# Reading an antibody interface with an IraD/Gp25-like protein

Our starting design is an antibody Fv that sits across a helical face of its target, an IraD/Gp25-like domain-containing protein from Gammaproteobacteria. The heavy chain (HC) covers much of that face and reaches a neighbouring strand with CDR-H2. The light chain (LC) meets the near end of the helix and the loop leading into it.

Target sequence: MMLRESGRKIGSEIQSIEQSIADILTTPLGSRLMRRDYGSILPNLIDQPMNDALRLIIFSAVYSSILRWETRITIQRIQFAEFKKGAIVLEFDASLSSTNQPLNLNVPLQMGAIV

Starting design: VH: EVQLVESGGGLVQPGGSLRLSCAASGFTLDGFIINWVRQAPGKGLEWVGEIIYLPVMETTHYAESVKGRFTISRDDSKNSLYLQMNSLKTEDTAVYYCARVNRYPDDDDDEEYREDPWGQGTTVTVSS VL: DIVMTQTPLSLSVTPGQPASISCKSSQSLLDLVGKTRLNWVLQKPGQSPQRLIYEESNRDSGVPDRFSGSGSGTDFTLKISRVEAEDVGVYYCMQVWNRATFGQGTKLEIK

Predicted complex (target, then binder):
Amino acid sequence: MMLRESGRKIGSEIQSIEQSIADILTTPLGSRLMRRDYGSILPNLIDQPMNDALRLIIFSAVYSSILRWETRITIQRIQFAEFKKGAIVLEFDASLSSTNQPLNLNVPLQMGAIV
Amino acid sequence: EVQLVESGGGLVQPGGSLRLSCAASGFTLDGFIINWVRQAPGKGLEWVGEIIYLPVMETTHYAESVKGRFTISRDDSKNSLYLQMNSLKTEDTAVYYCARVNRYPDDDDDEEYREDPWGQGTTVTVSS
Amino acid sequence: DIVMTQTPLSLSVTPGQPASISCKSSQSLLDLVGKTRLNWVLQKPGQSPQRLIYEESNRDSGVPDRFSGSGSGTDFTLKISRVEAEDVGVYYCMQVWNRATFGQGTKLEIK
């Protein structure tokens, strides 16, 4: 029997991971004085006209930055669920690295105006 | 040596289905854009769709004439792509090619960059 | 969709003479890293298409140096300095900036 508190704890960890991914992807590289390699190049890319080369660059930036900075998960699949002016939604099929528990994560990003 | 090989073509009636395969050898599909391109008898080349293929990520795009009827998928274990064609029409009759499009905008003079193969093609005939 | 307009549609050339094929895109093909996403593709009789030129001006491995590509903004040109019998076929410009599209093709024949 799963307790209500253990269900909330799992949900809270998922929210923490989703928040971490959002922070990684929306933090421009070099913008943190004590950690200049933290973040991604994604903020520099989102205002460009979308084309096939840019999609590859975005995919690479998303995957490599998460792989580097969010080690609590192992990613099996990333999918762009929605892509429009200044905003994207990412879906992740992943597992917790500690337990192999399957996760499905949804990370909405509002690029260019994260206020 | 990098190669793409199409297979699965044949004769099918209108409304039928067919699945084409595109097998890659000499490279892995990761980091490339692979196109499906067709050529109707006596006509020019027509883009059908693409898959952008990275570790753990993919996206697909289709020509308006085939959207909703054709689906591109991958099989990593076979280093292969598929074109699933449903609700076929006589105007889908063509030779179907898969072609690699080199993809990372990279300033390196990489020899991999200089070989973007097209397959030999596989013929699909849709006829009653 | 990016429209590619190719001229001429047919070209008949005396061996040893130059040939020039023009291609115009409905928008710039320059990407954010400064590469122009324009390819030239040759389909010889009875064969599958083969890429000749990538990124506007770079020859593929094994392509003779008599082939050259150039461009300015949305206007692109493939030149063959001295046409040979083996050059017969249909030449296509192909944009790979977004969701590839092709020109109509230029059939090159020997007089």
């Amino acid at each position: 029997m799963m307790l209500r508190e253990s269900g909330r704890k799992i949900g809270s960890e998922i929210q923490s991971i989703e928040q971490s991914i959002a922070d990684i992807l929306t933090t421009p590289l070099g913008s943190r004085l004590m950690r200049r390699d933290y973040g991604s190049i994604l903020p520099n890319l989102i205002d460009q006209p979308m084309n096939d080369a840019l999609r590859l660059i975005i995919f690479s930036a998303v995957y490599s930055s998460i792989l580097r900075w969010e080690t609590r998960i192992t990613i099996q699949r990333i999918q762009f669920a929605e892509f429009k002016k200044g905003a994207i939604v990412l879906e992740f099929d992943a597992s917790l690295s500690s337990t192999n528990q399957p996760l499905n994560l949804n990370v909405p990003l509002q690029m260019g105006a994260i206020v | 040596e990098v190669q793409l090989v199409e297979s699965g073509g044949g004769l099918v009636q209108p409304g039928g289905s067919l699945r084409l395969s595109c097998a890659a050898s000499g490279f892995t599909l990761d980091g490339f854009i692979i196109n499906w391109v067709r050529q109707a008898p006596g006509k020019g080349l027509e883009w059908v769709g693409e898959i952008i293929y990275l570790p753990v990520m993919e996206t697909t795009h289709y020509a308006e004439s085939v959207k909703g009827r054709f689906t591109i998928s991958r099989d990593d274990s076979k280093n292969s792509l598929y074109l699933q064609m449903n609700s076929l029409k006589t105007e889908d009759t063509a030779v179907y090619y898969c072609a690699r499009v080199n993809r990372y905008p990279d300033d390196d003079d990489d020899e991999e960059y200089r070989e973007d193969p097209w397959g030999q093609g596989t013929t699909v005939t849709v006829s009653s | 969709d990016i429209v590619m307009t190719q001229t001429p549609l047919s070209l008949s050339v005396t061996p040893g003479q130059p040939a020039s094929i023009s291609c115009k895109s409905s928008q710039s093909l320059l990407d954010l890293v400064g590469k122009t996403r324009l390819n030239w593709v040759l389909q010889k009789p009875g064969q599958s298409p083969q890429r000749l030129i990538y990124e506007e001006s770079n020859r593929d491995s094994g392509v003779p140096d008599r082939f050259s590509g150039s461009g300015s903004g949305t206007d692109f040109t493939l030149k063959i300095s001295r046409v040979e019998a083996e050059d017969v076929g249909v030449y296509y410009c192909m944009q790979v900036w977004n969701r590839a599209t092709f020109g109509q093709g230029t059939k090159l024949e020997i007089k």

Numbering is sequential along each chain. Antibody residues always carry HC or LC, and residues without either belong to the target. Every structure and every change in binding here comes from computation, with nothing measured. Each variant is built on the best design so far, which we call the baseline.

## HC G31A/V56T

HC Gly31, in CDR-H1, only grazes Leu56 and becomes alanine. HC Val56, in CDR-H2, becomes threonine. The valine nestles among Tyr63, Ile75, Gln76 and Ile78, and its backbone hydrogen-bonds to that of Ile78.

Predicted binding is greatly reduced, and the model offers no reliable placement for the antibody. Threonine has roughly valine's shape, so putting a hydroxyl in a largely nonpolar spot may be the problem, though the lost flexibility of glycine could also matter.

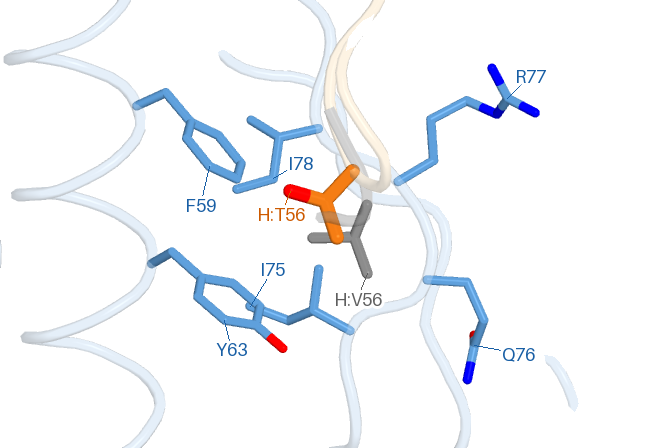
HC V56T beside Tyr63, Ile75, Gln76 and Ile78, with the old side chain in gray, the new one in orange and target residues in blue. In every panel, a dashed line is a polar contact in that particular model; the text goes by what most predictions agree on, which may be fewer bonds.

## HC Y104F

In CDR-H3, HC Tyr104 rests against Ser60 on the helix and hydrogen-bonds to it. Phenylalanine keeps the ring and omits the hydroxyl.

This variant scores far below the baseline. Its pose is too uncertain to read, but since only the hydroxyl differs, we can infer that a polar group is useful on this ring.

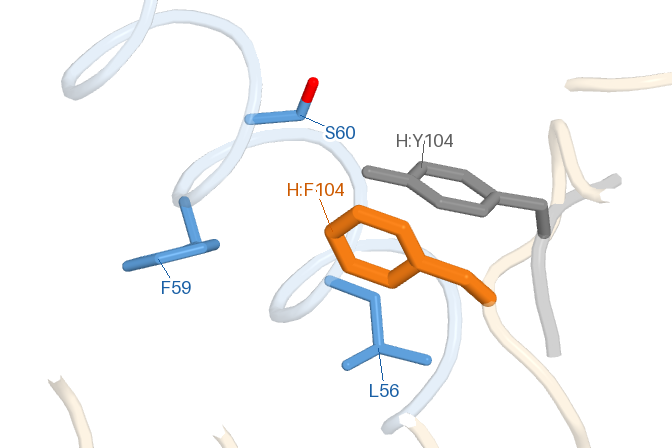
HC Y104F with target residues Leu56, Phe59 and Ser60.

## LC L32F

Over in CDR-L1, LC Leu32 lies against Gln48, Leu54 and Ile57. The edit makes it phenylalanine.

The modelled interaction gets stronger, and LC L32F is carried forward. The ring keeps the same partners, while HC Tyr104 gains contact with Ile57. A larger, flatter hydrophobic side chain probably covers this patch more fully.

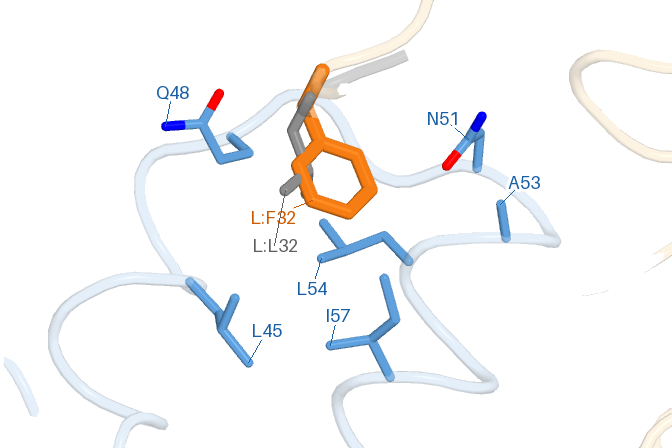
LC L32F among target residues Leu45, Gln48, Leu54 and Ile57.

## HC Y104H

We return to HC Tyr104, which in the new baseline leans on Leu56 and Ile57. This time it becomes histidine.

Predicted binding is essentially unchanged, so tyrosine stays. Histidine retains those contacts and also touches Ser60 and hydrogen-bonds to it. Set beside phenylalanine, this suggests a preference for a ring bearing a polar group. The Ser60 bond cannot be the whole explanation, though, because the baseline manages without it.

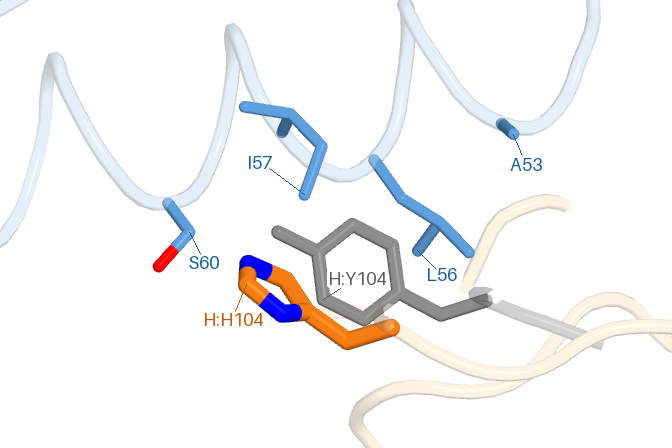
HC Y104H alongside Ala53, Leu56, Ile57 and Ser60 of the target.

## HC V56N/LC W97S

HC Val56, which sits against Tyr63 and the target strand, becomes asparagine. LC Trp97, in CDR-L3, becomes serine. The tryptophan lies along Pro49, Met50 and Asn51, with hydrogen bonds to Asn51 and Asp52 that involve the backbone.

The modelled interaction gets much weaker, and no dependable pose emerges. Both edits trade hydrophobic surface for a polar group, plausibly loosening both ends of the interface. We cannot tell how the loss divides between them.

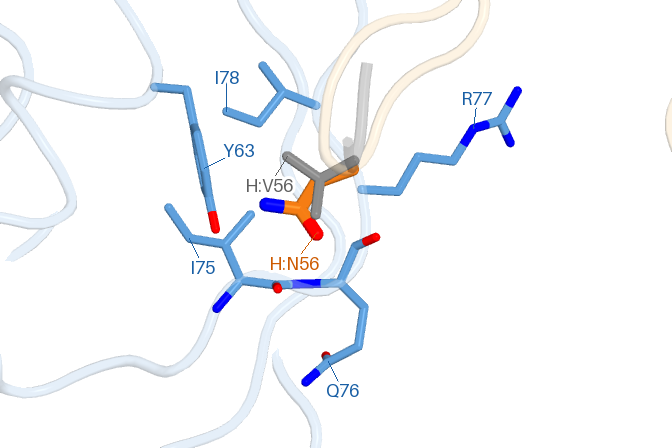
HC V56N laid onto the baseline's pose, near Tyr63, Ile75, Gln76 and Ile78.

## HC I33R

HC Ile33, in CDR-H1, touches Asp52 and Leu56 on the helix. Here it becomes arginine, bringing a positive charge near that aspartate.

The result scores well below the baseline, a large drop that leaves no trustworthy contacts to examine. You might expect a salt bridge, but the long, charged side chain may simply not fit where compact isoleucine meets Leu56.

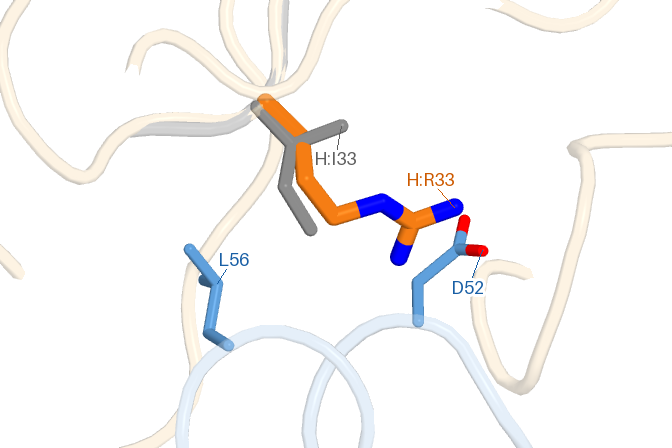
HC I33R overlaid on the baseline's pose, with Asp52 and Leu56.

## HC I52H

Nearby in CDR-H2, HC Ile52 presses against Asp52, Arg55 and Leu56. Histidine takes its place.

Predicted binding is sharply reduced, and the model cannot place the antibody with confidence. A rigid, polar ring is probably a poor substitute for a branched hydrocarbon this close to the helix.

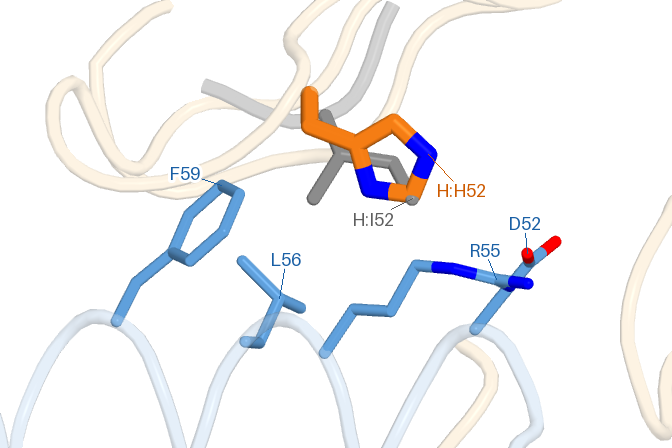
HC I52H set onto the baseline's pose, beside Asp52, Arg55, Leu56 and Phe59.

## HC E50Y/LC R99N

Now consider the like charges. HC Glu50 lies near Asp52, while LC Arg99 lies near Arg55 and makes a backbone hydrogen bond to Asp52. They become tyrosine and asparagine, both neutral.

The modelled interaction gets far weaker, with no convincing pose. Tyrosine's bulk or a change in loop shape might outweigh any relief from repulsion, but the contacts do not explain this result.

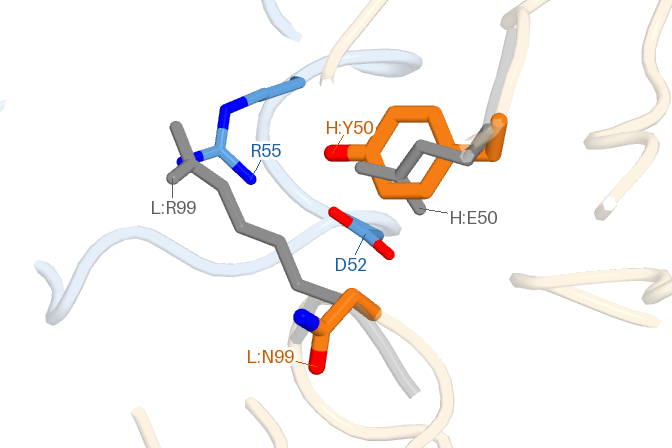
HC E50Y/LC R99N superimposed on the baseline's pose, with Asp52 and Arg55.

## HC I52E

Back at HC Ile52, with its neighbours Asp52, Arg55 and Leu56, the replacement is glutamate.

This variant falls far below the baseline, and its placement is uncertain. Glutamate could in principle pair with Arg55, but it would also approach Asp52 and hydrophobic Leu56. Together with histidine, it points to a need for nonpolar packing here.

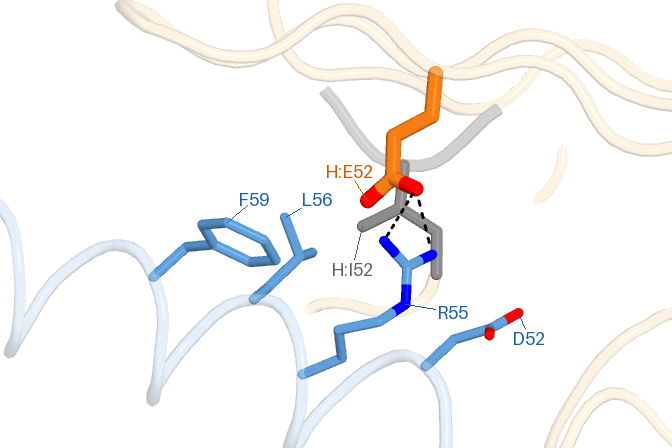
HC I52E with target residues Asp52, Arg55, Leu56 and Phe59.

## LC F32H

LC Phe32 covers Gln48, Leu54 and Ile57. Changing it to histidine keeps an aromatic ring, now smaller and more polar.

We see a large reduction in predicted binding, and no settled pose. Since both leucine and phenylalanine are accommodated, hydrophobic character seems to matter more than having a ring.

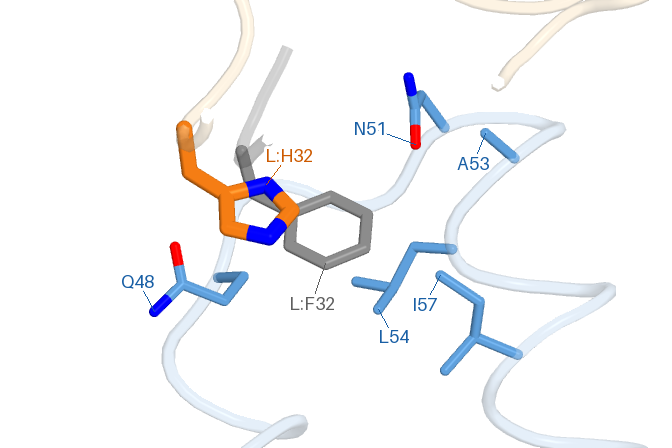
LC F32H laid onto the baseline's pose, near Gln48, Leu54 and Ile57.

## HC L54H/R103P

HC Leu54, in CDR-H2, contacts Leu56, Phe59 and Ser60, and becomes histidine. HC Arg103, in CDR-H3, has no consistent partner on the target and becomes proline.

Predicted binding is improved, and both edits join the baseline. HC His54 meets Phe59 and Tyr63, and HC Pro103 settles onto Ala53 and Leu56. Elsewhere, HC Ile52 picks up Phe59, and LC Arg99 is no longer close to Arg55. Histidine may suit its aromatic neighbours, and proline may steady its loop while adding nonpolar contact, but neither edit is tested alone.

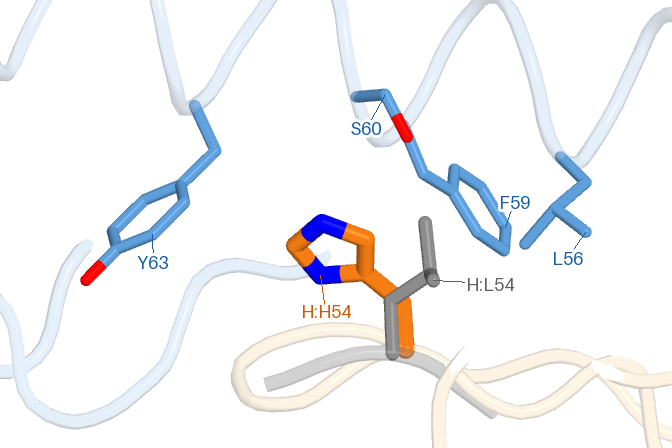
HC L54H beside target residues Leu56, Phe59, Ser60 and Tyr63.

## HC P103L

HC Pro103, now resting on Ala53 and Leu56, becomes leucine.

The variant scores about level with the baseline, which keeps proline. Leucine holds the same partners and adds Asp52. Meanwhile HC Ile33 gains contact with Leu56, and HC Arg74 comes near the similarly charged Arg77. Proline's rigidity therefore looks dispensable, and a modest nonpolar side chain may be enough.

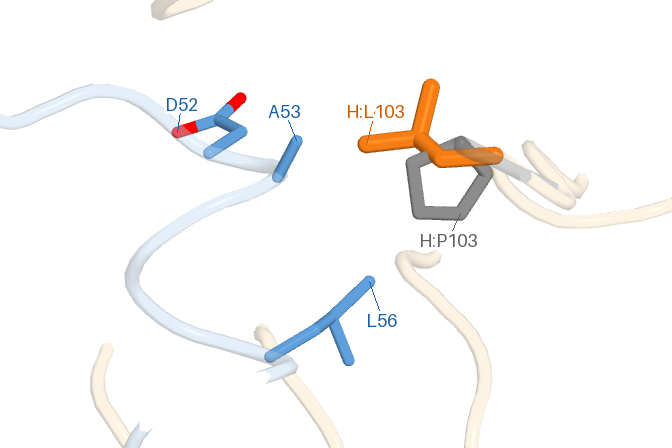
HC P103L against Asp52, Ala53 and Leu56 of the target.

## HC V56Q/M57V

These edits are adjacent in CDR-H2. HC Val56, touching Tyr63, Ile75, Gln76 and Ile78, becomes glutamine. HC Met57, reaching Phe59, Ile78 and Phe80, becomes valine.

The modelled interaction gets much weaker, and this time we have a pose to inspect. HC Gln56 keeps the backbone hydrogen bond to Ile78 but loses the packing against Ile75 and Ile78. The shorter HC Val57 no longer reaches Phe80. Whichever edit costs more, backbone pairing appears insufficient without hydrophobic packing around it.

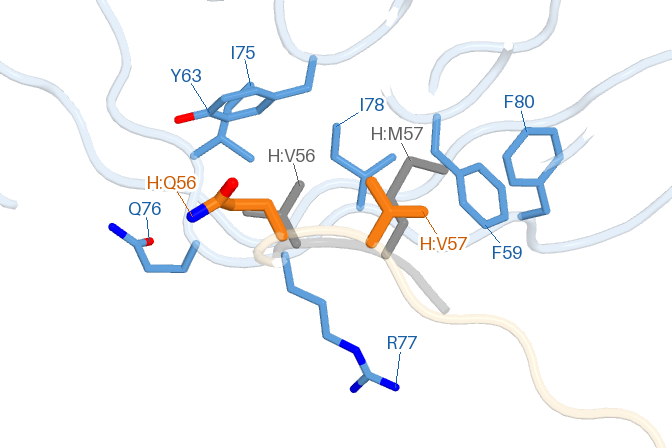
HC V56Q/M57V with Phe59, Tyr63, Ile75, Gln76, Ile78 and Phe80.

## LC N98D

LC Asn98, in CDR-L3, touches Asn51 and hydrogen-bonds to Arg55 and the backbone of Asp52. Aspartate gives it a negative charge with nearly the same shape.

Predicted binding is about unchanged, and asparagine remains. The aspartate keeps the Asn51 contact and the bond to Asp52, and forms a salt bridge with Arg55. It also sits near the negative charge of Asp52, so attraction and repulsion may roughly cancel.

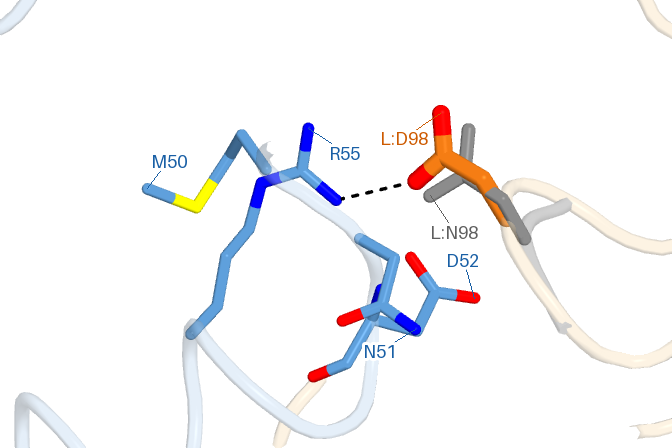
LC N98D among target residues Met50, Asn51, Asp52 and Arg55.

## HC G31D/LC F32W

HC Gly31, in glancing contact with Leu56, becomes aspartate. LC Phe32, which by now touches Leu45 as well as Gln48, Leu54 and Ile57, becomes tryptophan.

The pair scores below the baseline. Tryptophan finds no new partners, and aspartate only brushes Leu56 and Ser60. The larger ring may fit less comfortably, or replacing glycine with an unpaired charge may carry a cost. The contacts do not settle it.

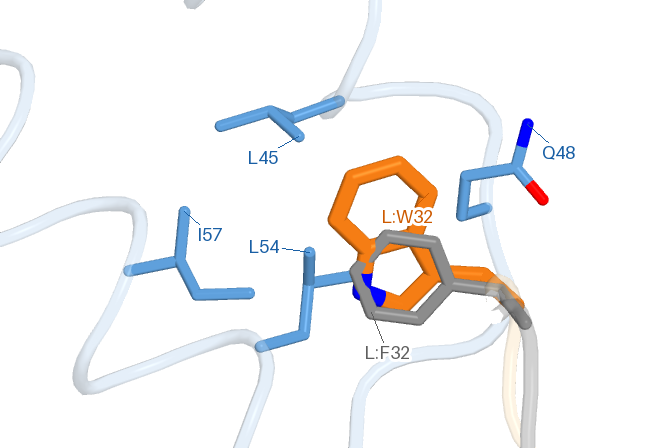
LC F32W next to Leu45, Gln48, Leu54 and Ile57 of the target.

## HC P55K

HC Pro55 sits in CDR-H2 with no lasting contact to the target. It becomes lysine.

The modelled interaction gets stronger, and the edit is kept. HC Lys55 lies against Tyr63, and HC Met57 gains contact with Val62. No salt bridge to the lysine appears, so the benefit may come from its hydrocarbon stem meeting the ring, or from the loop relaxing once proline is gone.

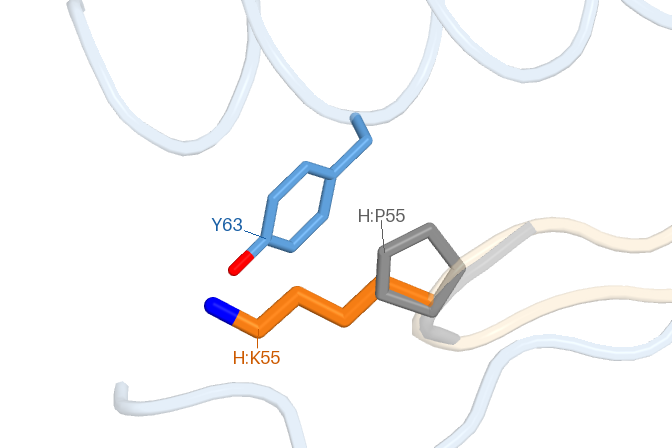
HC P55K beside the target's Tyr63.

## LC L32F with HC L54H/P55K/R103P

The best design overall combines these edits. It scores far above the starting design, and its interface is predicted with confidence.

Final design: VH: EVQLVESGGGLVQPGGSLRLSCAASGFTLDGFIINWVRQAPGKGLEWVGEIIYHKVMETTHYAESVKGRFTISRDDSKNSLYLQMNSLKTEDTAVYYCARVNPYPDDDDDEEYREDPWGQGTTVTVSS VL: DIVMTQTPLSLSVTPGQPASISCKSSQSLLDFVGKTRLNWVLQKPGQSPQRLIYEESNRDSGVPDRFSGSGSGTDFTLKISRVEAEDVGVYYCMQVWNRATFGQGTKLEIK

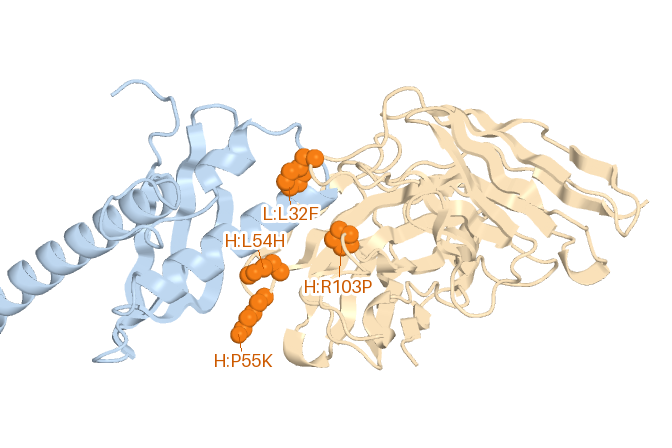
The whole final complex, with the target in pale blue, the antibody in pale orange and side chains that differ from the start as orange spheres.

So what does this target want? The predictions favor hydrophobic coverage of its helix and adjacent strand, much of it from CDR-H2. That means branched, nonpolar HC Ile52 on the helix, HC Val56 pairing backbones with Ile78, and long HC Met57 reaching Phe59, Val62, Ile78 and Phe80. The valine and methionine are tested only in paired edits, so their separate roles remain inferences. Beside them, the ring of HC His54 and the long side chain of HC Lys55 meet Tyr63.

Elsewhere, the models favor compact HC Ile33, a nonpolar residue such as proline or leucine at HC 103, and a ring with a polar group at HC 104. Phenylalanine does best among the residues tried at LC 32. LC Trp97 and LC Asn98 supply packing and hydrogen bonds around Asn51 and Asp52, with aspartate tolerated at LC 98.

The predictions argue against polar or charged replacements at HC 33, HC 52 and LC 32, and probably at HC 56. They also give little reward for tidying up charges near Asp52 and Arg55, where a new salt bridge makes no clear difference and the paired removal of like charges fares far worse. What they favor is keeping the nonpolar core and its backbone hydrogen bonds intact, then extending the packing around them.